# Mutating an antibody Fv against pyridoxamine 5'-phosphate oxidase

Target, an Actinomycetes pyridoxamine 5'-phosphate oxidase (possibly one domain): MSVVVDLAEIADRLREFDRGYLLTAKDGLVKAVSVRASAEDGTLLVPAPGRGSLRNVGVNPAVTLLFPPTESRGMTLLVDGTAVAEGDDVRVTPTGAVLHKAVA

Starting Fv: VH: QVQLVQSGAEVKKPGASVKVSCKAFGYTFTSNAIHWVRQAPGQGLEWVGWISARVGITNYAQKFQGRVTMTRDTSISTAYMELSRLRSDDTAVYYCARTDDESIPLGIWGQGTMVTVSS VL: DIQMTQSPSSVSASVGDRVTIACRASESIDDDLNWYQQRPGKAPQLLIYAASNLNSGVPSRFSGSGSGTDFTLTINSLQPEDFATYYCQQDDNSDYTFGGGTKLEIK

This is the structural model for those sequences.
Amino acid sequence: MSVVVDLAEIADRLREFDRGYLLTAKDGLVKAVSVRASAEDGTLLVPAPGRGSLRNVGVNPAVTLLFPPTESRGMTLLVDGTAVAEGDDVRVTPTGAVLHKAVA
Amino acid sequence: QVQLVQSGAEVKKPGASVKVSCKAFGYTFTSNAIHWVRQAPGQGLEWVGWISARVGITNYAQKFQGRVTMTRDTSISTAYMELSRLRSDDTAVYYCARTDDESIPLGIWGQGTMVTVSS
Amino acid sequence: DIQMTQSPSSVSASVGDRVTIACRASESIDDDLNWYQQRPGKAPQLLIYAASNLNSGVPSRFSGSGSGTDFTLTINSLQPEDFATYYCQQDDNSDYTFGGGTKLEIK
């Protein structure tokens, strides 16, 4: 079950979460790296995800951020977006977001 | 000209805390993450974690989770690492290091801070 | 956690020798491997980044190779200043990890 999250709500929803994962892809292979994100003026900054994610973003800007719930009955926040590298960091411009029910 | 200068040596007793500083010179402090790496006497390098100087987000090695806190003060271009509940095997030189521009390996290192934990 | 295994842990060699040091990652890290030199009493210094690129100011007798899981640092025509400890380190993800180090000693 998924509940759509308005793009304008992402910053507020993100405050309910802590650690997540940045999902990037290259040549049909997905890389998942544990990250945190900061909301900035309609984008999400992902500090220092490592060279692997930076390389993937450089050739494929489509990314997903996945934030698991901080509580056992909570929902997962999924944010799809397009990303660019900024030095050590990845900046994601969201294109869609959902809250997804975790399997108990 | 780009330089990281660390605080001086510390002697601590088990159970105490230590806070090491790392002051940055010659570049825009918020442009690069600051990593902390330690080295026990006669031992190899051990990564402790990093802090984003820009936004203050941290990432710690699992071994130190719950005992380490990294912070920074952008007004004085300084990063800090605090390690609590010290024990004798925390005796080490603690280095701060900055990522290189463009390539992200640790290209700029501080001089190291010796922390000695003894009863 | 990506574990980095260096071998050998120490090497004895003479000035002029060719030395090879190995580093193996527990999973593929593409070319996201760096090499550092640490002289006694000094902070580490970056030698090689992204497996094979020499950092600015590093002598051409140093070279790096490999990708995936197996990596090599080679020092051609060893000089007295090269007697130090060498570390590999991966930056493929946000959790940097170092190899255990290889101490290069004068024979």

The site had a basic patch (Lys31, Arg51, Arg55) facing light-chain aspartates, a nonpolar stretch (Leu45, Pro47, Ala48) under CDR-H2, and Asp88 beside CDR-H3. Antibody residues are marked HC (heavy chain) or LC (light chain) and numbered sequentially along each chain; unmarked residues are the target's.

All structures and outcomes were computed, and none came from an assay. Each mutant was built on and compared with the working design, the best one so far.

## HC V55Y + LC D92N

HC Val55 rested on Leu45, and LC Asp92 paired with Lys31. Scored against the target, this mutant showed a large loss in predicted affinity.

HC Tyr55 hydrogen-bonded to Arg91, but HC Arg54 lost Glu40 and Leu45, and LC Asn92 held Lys31 by only a hydrogen bond. The broken salt bridges probably outweighed the gain.

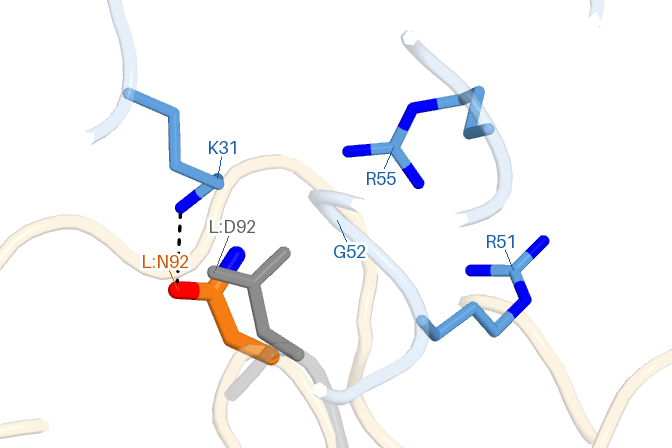
LC D92N near Lys31 and Gly52, with the old side chain gray, the new one orange and target residues blue. Dashes in these pictures mark polar contacts in a single prediction; only those that persist from model to model count as bonds in the text.

## HC A33Y+T99Y + LC D91T

HC Thr99 and the HC Ala33 backbone hydrogen-bonded to Asp88, while LC Asp91 paired with Arg51. The mutations compromised predicted affinity.

HC Tyr33 reached Pro47, Ala48 and Asp89, but the Asp88 hydrogen bonds disappeared. LC Thr91 kept only a backbone bond to Arg51, and the missing charge may have mattered.

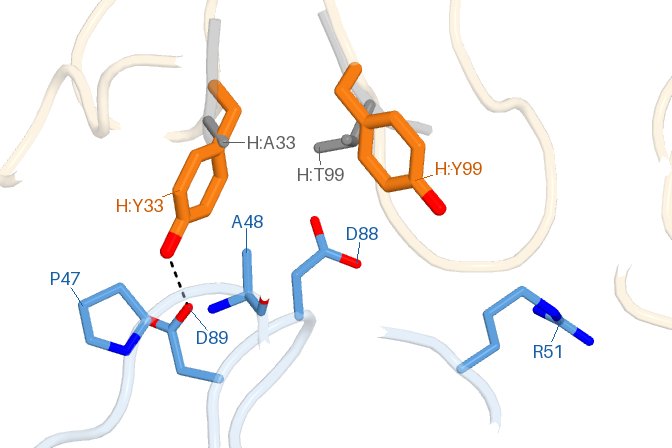
HC A33Y+T99Y near Pro47, Ala48, Asp88 and Asp89.

## HC R54M+I57E+D100Y

HC Arg54 paired with Glu40, HC Ile57 lay across Arg36, Ala37 and Pro47, and HC Asp100 had no stable contact. The effect on modelled binding was strongly negative.

HC Glu57 gained a salt bridge to Arg36 but left Ala37, and HC Tyr100 found no partner. HC Met54 lost Glu40, which the new bridge apparently could not offset.

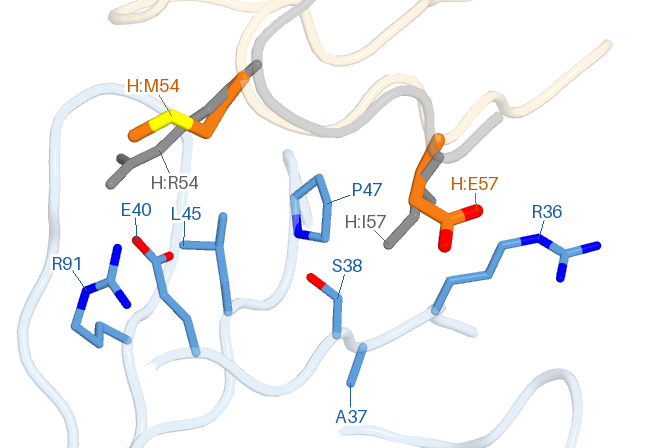
HC R54M+I57E near Arg36, Glu40, Leu45 and Pro47.

## HC S52F + LC D32E+D92E

HC Ser52 touched Pro47, LC Asp32 paired with Arg51 and Arg55, and LC Asp92 with Lys31. The mutant showed a steep loss in computed affinity.

It could not be placed reliably. Since the charges were conserved, crowding by the larger side chains is a plausible cause.

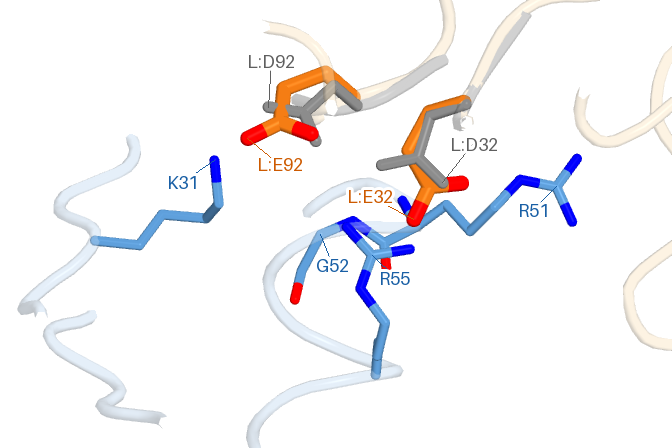
LC D32E+D92E laid onto the working design's pose, near Lys31, Arg51 and Arg55.

## HC S52T + LC D91E+N93S

HC Ser52 sat against Pro47, LC Asp91 against Arg51, and LC Asn93 against Val33. These mutations severely compromised predicted affinity.

No dependable structure emerged to explain why. Such conservative changes suggest a tight requirement for shape at one or more of these positions.

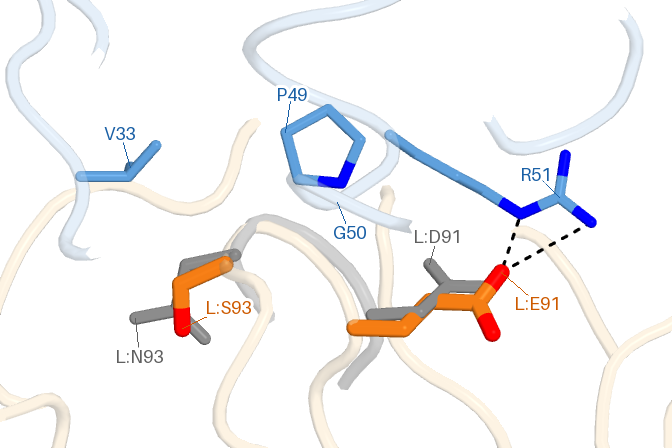
LC D91E+N93S near Val33 and Arg51.

## HC W50M + LC D32Y

HC Trp50 covered Pro47 and Ala48, and LC Asp32 bridged Arg51 and Arg55. The predicted effect on binding was sharply negative.

HC Met50 only grazed the nonpolar stretch, while LC Tyr32 traded salt bridges for packing and a hydrogen bond to Arg55. Losing the broad indole surface may have been costly.

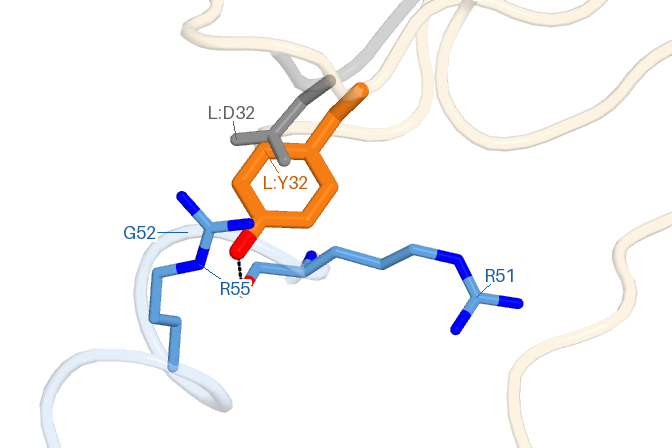
LC D32Y near Arg51, Gly52 and Arg55.

## HC T99I+S103Y + LC S94K

HC Thr99 hydrogen-bonded to Asp88, the HC Ser103 backbone to Arg51, and LC Ser94 to the backbones of Ser34 and Pro49. The mutant showed essentially no change in predicted affinity and was not kept.

Of those bonds only the one to Pro49 survived. New packing of LC Lys94 along Val33 and Ser34 perhaps compensated.

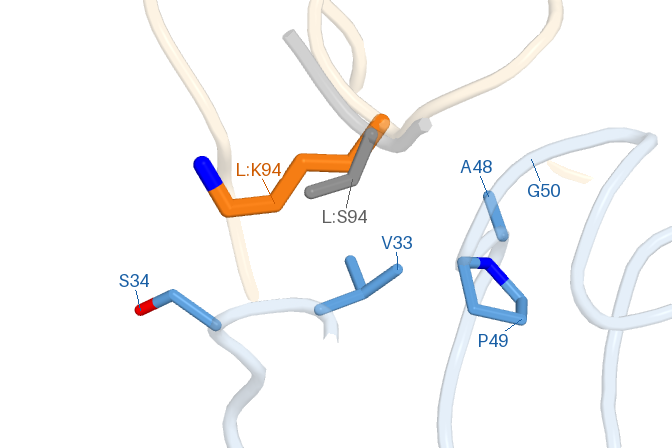
LC S94K near Val33, Ser34 and Pro49.

## HC I57S + LC S94E

HC Ile57 spanned Arg36, Ala37 and Pro47, and LC Ser94 met Ser34 and Pro49. The pair compromised modelled affinity.

LC Glu94 preserved the hydrogen bonds, but HC Ser57 reached only Arg36, and HC Val55 left Leu45. Thinner CDR-H2 packing was the likely cost.

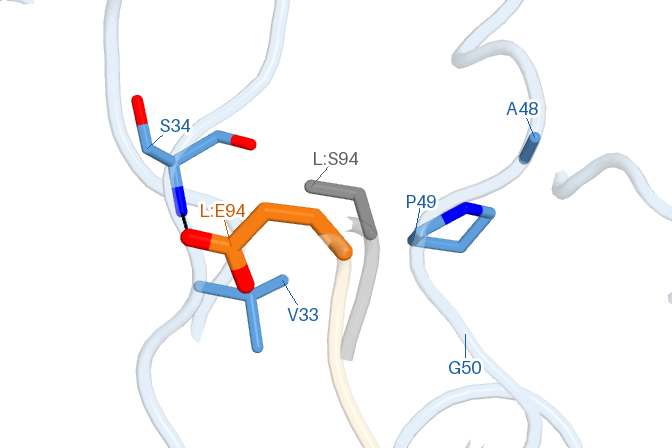
LC S94E near Val33, Ser34 and Pro49.

## HC V55T + LC Y96R

HC Val55 touched Leu45, while LC Tyr96 made no lasting contact. The effect on predicted binding was positive, and this became the working design.

HC Thr55 shifted to Ser38, HC Arg54 packed against Glu40, and LC Arg96 skimmed Ala48 and Gly50. Backbone bonds to Asp88 and Arg51 were lost. A small polar residue may suit the Ser38 edge, but the contacts do not clearly explain the gain.

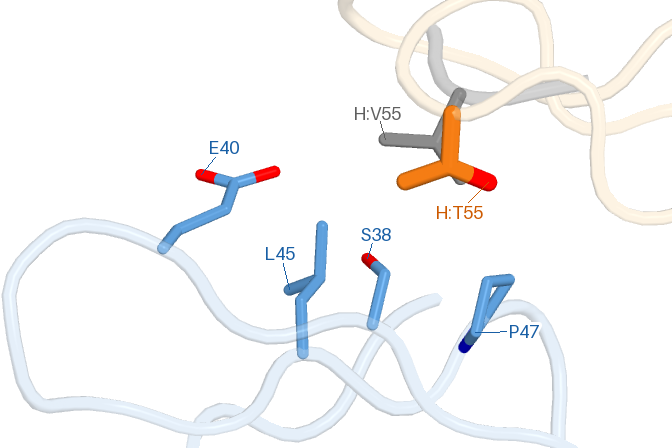
HC V55T near Ser38, Glu40 and Leu45.

## HC N59V + LC N93G+S94M

HC Asn59 brushed Arg19, LC Asn93 touched Val33, and LC Ser94 bonded to Ser34 and Pro49. The mutant suffered a large loss in computed affinity.

HC Val59 made no stable contact. LC Met94 packed without those hydrogen bonds, and LC Asp92 lost its backbone bond to Gly52. Glycine may have loosened CDR-L3.

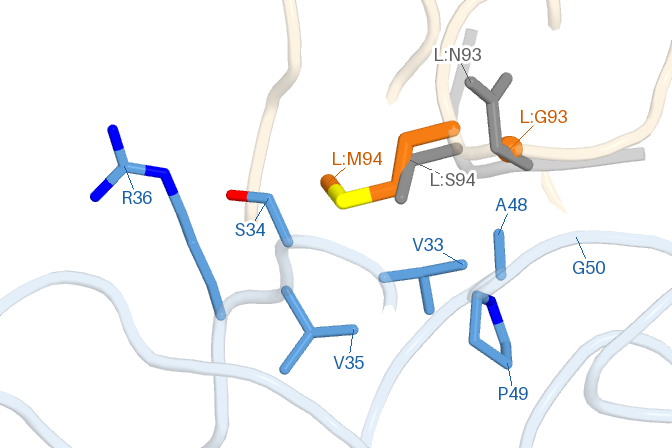
LC N93G+S94M near Val33, Ser34, Val35 and Pro49.

## HC I104L + LC D32S+S94P

HC Ile104 lay on Arg51 and Leu54, LC Asp32 paired with Arg51 and Arg55, and LC Ser94 bonded to Ser34 and Pro49. The mutations boosted predicted affinity and were carried forward.

HC Leu104 also reached Asp88, LC Ser32 hydrogen-bonded to Arg55, and LC Pro94 settled against Val33 and Pro49. New hydrogen bonds joined LC Asp92 to Gly52 and LC Asn93 to Lys31. Proline may have stiffened CDR-L3 in a useful shape, offsetting the lost salt bridges.

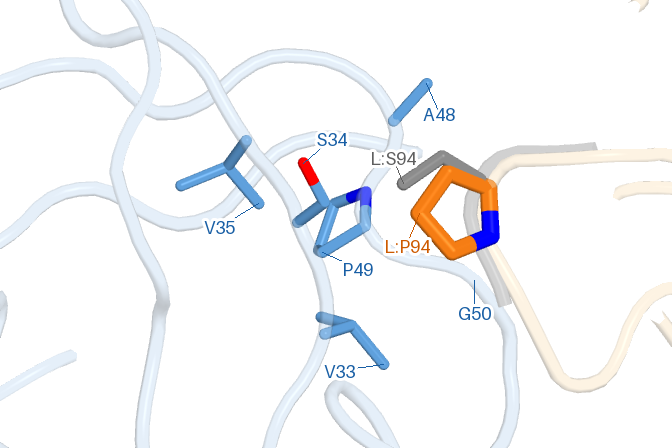
LC S94P near Val33, Ser34 and Pro49.

## HC A33V+T99V + LC D31T

HC Ala33 now only grazed Asp88, HC Thr99 hydrogen-bonded to it, and LC Asp31 paired with Arg55. The modelled effect on binding was positive, and all three mutations joined the working design.

HC Val33 gained Ala48 and HC Val99 stayed against Asp88, while LC Thr31 scarcely reached Arg55 and HC Leu104 left Arg51 and Leu54. Compact nonpolar packing possibly outweighed these losses.

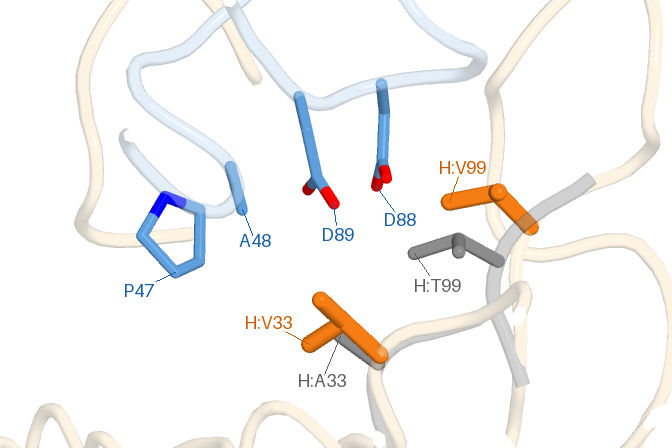
HC A33V+T99V near Ala48 and Asp88.

## HC N59P+V99L + LC D91P

HC Asn59 brushed Arg19, HC Val99 touched Asp88, and LC Asp91 held Arg51 through both side chain and backbone. The mutant showed a heavy loss in predicted affinity.

Its placement was uncertain. Proline lacks both a charge and a backbone NH, so it may have undone the hold on Arg51.

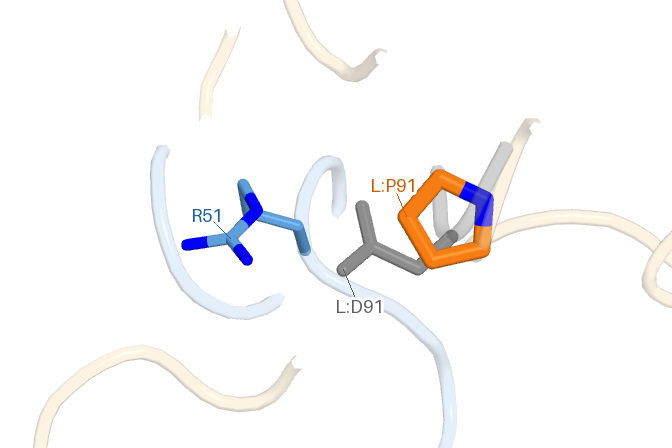
LC D91P laid onto the working design's pose, near Arg51.

## HC I57V+S103N + LC N93H

HC Ile57 covered Arg36, Ala37 and Pro47, the HC Ser103 backbone again bonded to Arg51, and LC Asn93 to Lys31. The mutations greatly compromised computed affinity.

HC Val57 lost Ala37, HC Asn103 hardly met Arg51, and LC His93 exchanged Lys31 for Val33. Several small losses probably added up.

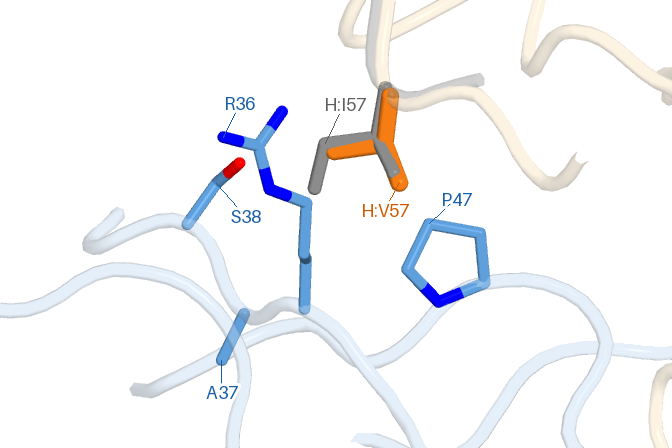
HC I57V near Arg36, Ala37 and Pro47.

## HC S52V+R54I + LC N93I

HC Ser52 touched Pro47, HC Arg54 met Glu40 and Leu45, and LC Asn93 bonded to Lys31. The effect on predicted binding was strongly negative.

No trustworthy pose resulted. Nonpolar replacements would presumably forfeit the polar links to Glu40 and Lys31.

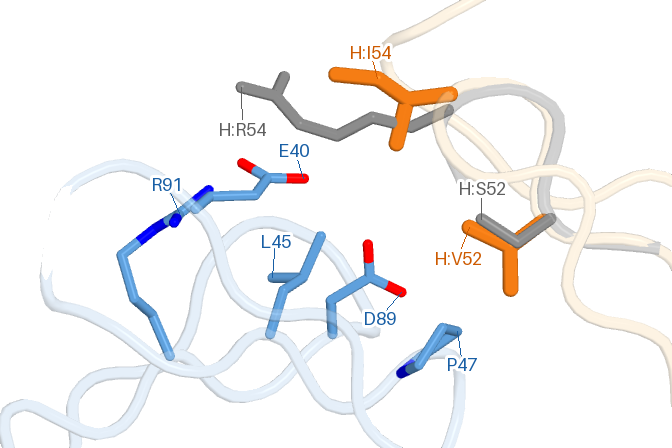
HC S52V+R54I laid onto the working design's pose, near Glu40, Leu45 and Pro47.

## HC L104Y + LC T31R+N34F

HC Leu104 rested on Gly87 and Asp88, while LC Thr31 grazed Arg55 and LC Asn34 grazed Arg51. The mutant showed a large loss in modelled affinity.

The complex could not be predicted with confidence. The rings may have crowded the space around Arg51, and the added arginine may have repelled Arg55.

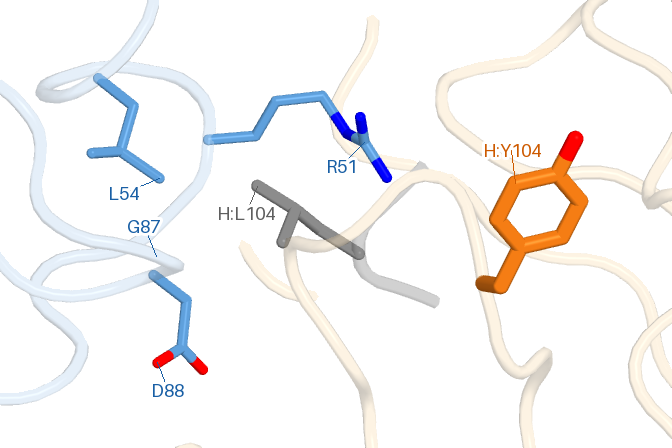
HC L104Y laid onto the working design's pose, near Arg51, Leu54, Gly87 and Asp88.

## LC D91Y+N93S+P94F

LC Asp91 paired with Arg51, LC Asn93 bonded to Lys31, and LC Pro94 touched Val33 and Pro49. These mutations badly compromised predicted affinity.

The binding geometry was unresolved. Removing the acid and the proline while adding bulk likely disrupted the fit of CDR-L3.

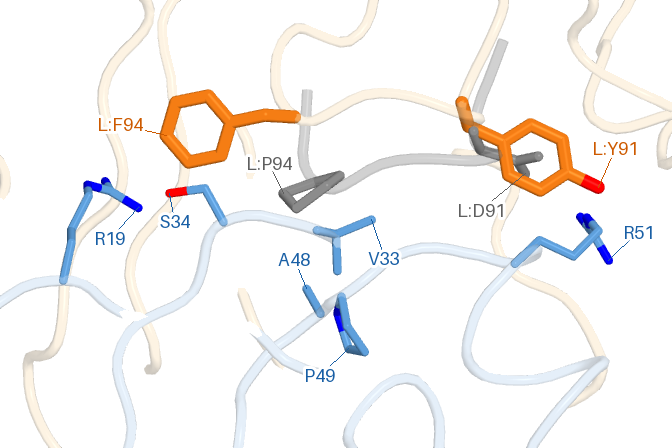
LC D91Y+P94F laid onto the working design's pose, near Val33, Pro49 and Arg51.

## HC A33V+V55T+T99V+I104L + LC D31T+D32S+S94P+Y96R

The best design overall combined these retained mutations. It was predicted to bind far better than the starting Fv, with a confidently modelled interface.

Final Fv: VH: QVQLVQSGAEVKKPGASVKVSCKAFGYTFTSNVIHWVRQAPGQGLEWVGWISARTGITNYAQKFQGRVTMTRDTSISTAYMELSRLRSDDTAVYYCARVDDESLPLGIWGQGTMVTVSS VL: DIQMTQSPSSVSASVGDRVTIACRASESIDTSLNWYQQRPGKAPQLLIYAASNLNSGVPSRFSGSGSGTDFTLTINSLQPEDFATYYCQQDDNPDRTFGGGTKLEIK

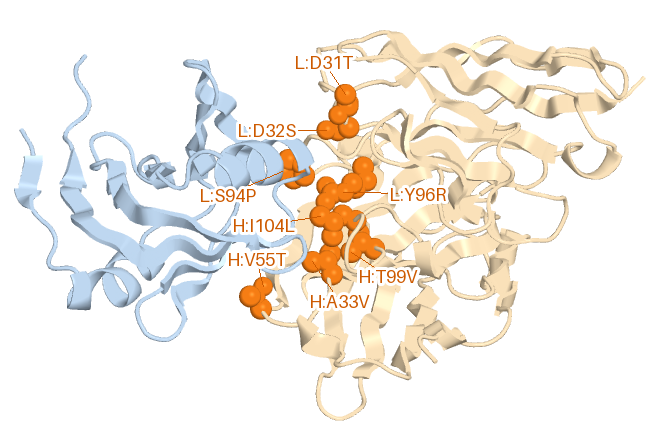
The final complex, with the target pale blue, the Fv pale orange and mutated side chains as orange spheres.

## What the predictions favor

Mutations always came in groups, so preferences at single positions are inferences.

At the basic patch, the predictions favored aspartates at LC 30, 91 and 92, facing Arg55, Arg51 and Lys31 respectively, supported by LC Asn93 on Lys31 and LC Pro94 on Val33 and Pro49. Not every acid was needed: small neutral polar residues served at LC 31 and 32.

Around Pro47, they favored the broad ring of HC Trp50, a small HC Ser52 and the full reach of HC Ile57, with HC Arg54 pairing with Glu40 and HC Thr55 beside Ser38. Modest aliphatic side chains suited HC 33 against Ala48, and HC 99 and 104 against Asp88.

The predictions argued against replacing HC Ser52, HC Arg54, HC Ile57 or LC 91 to 93, since every mutant that did so fared worse. They also discouraged adding aromatic bulk, which never featured in an improved design.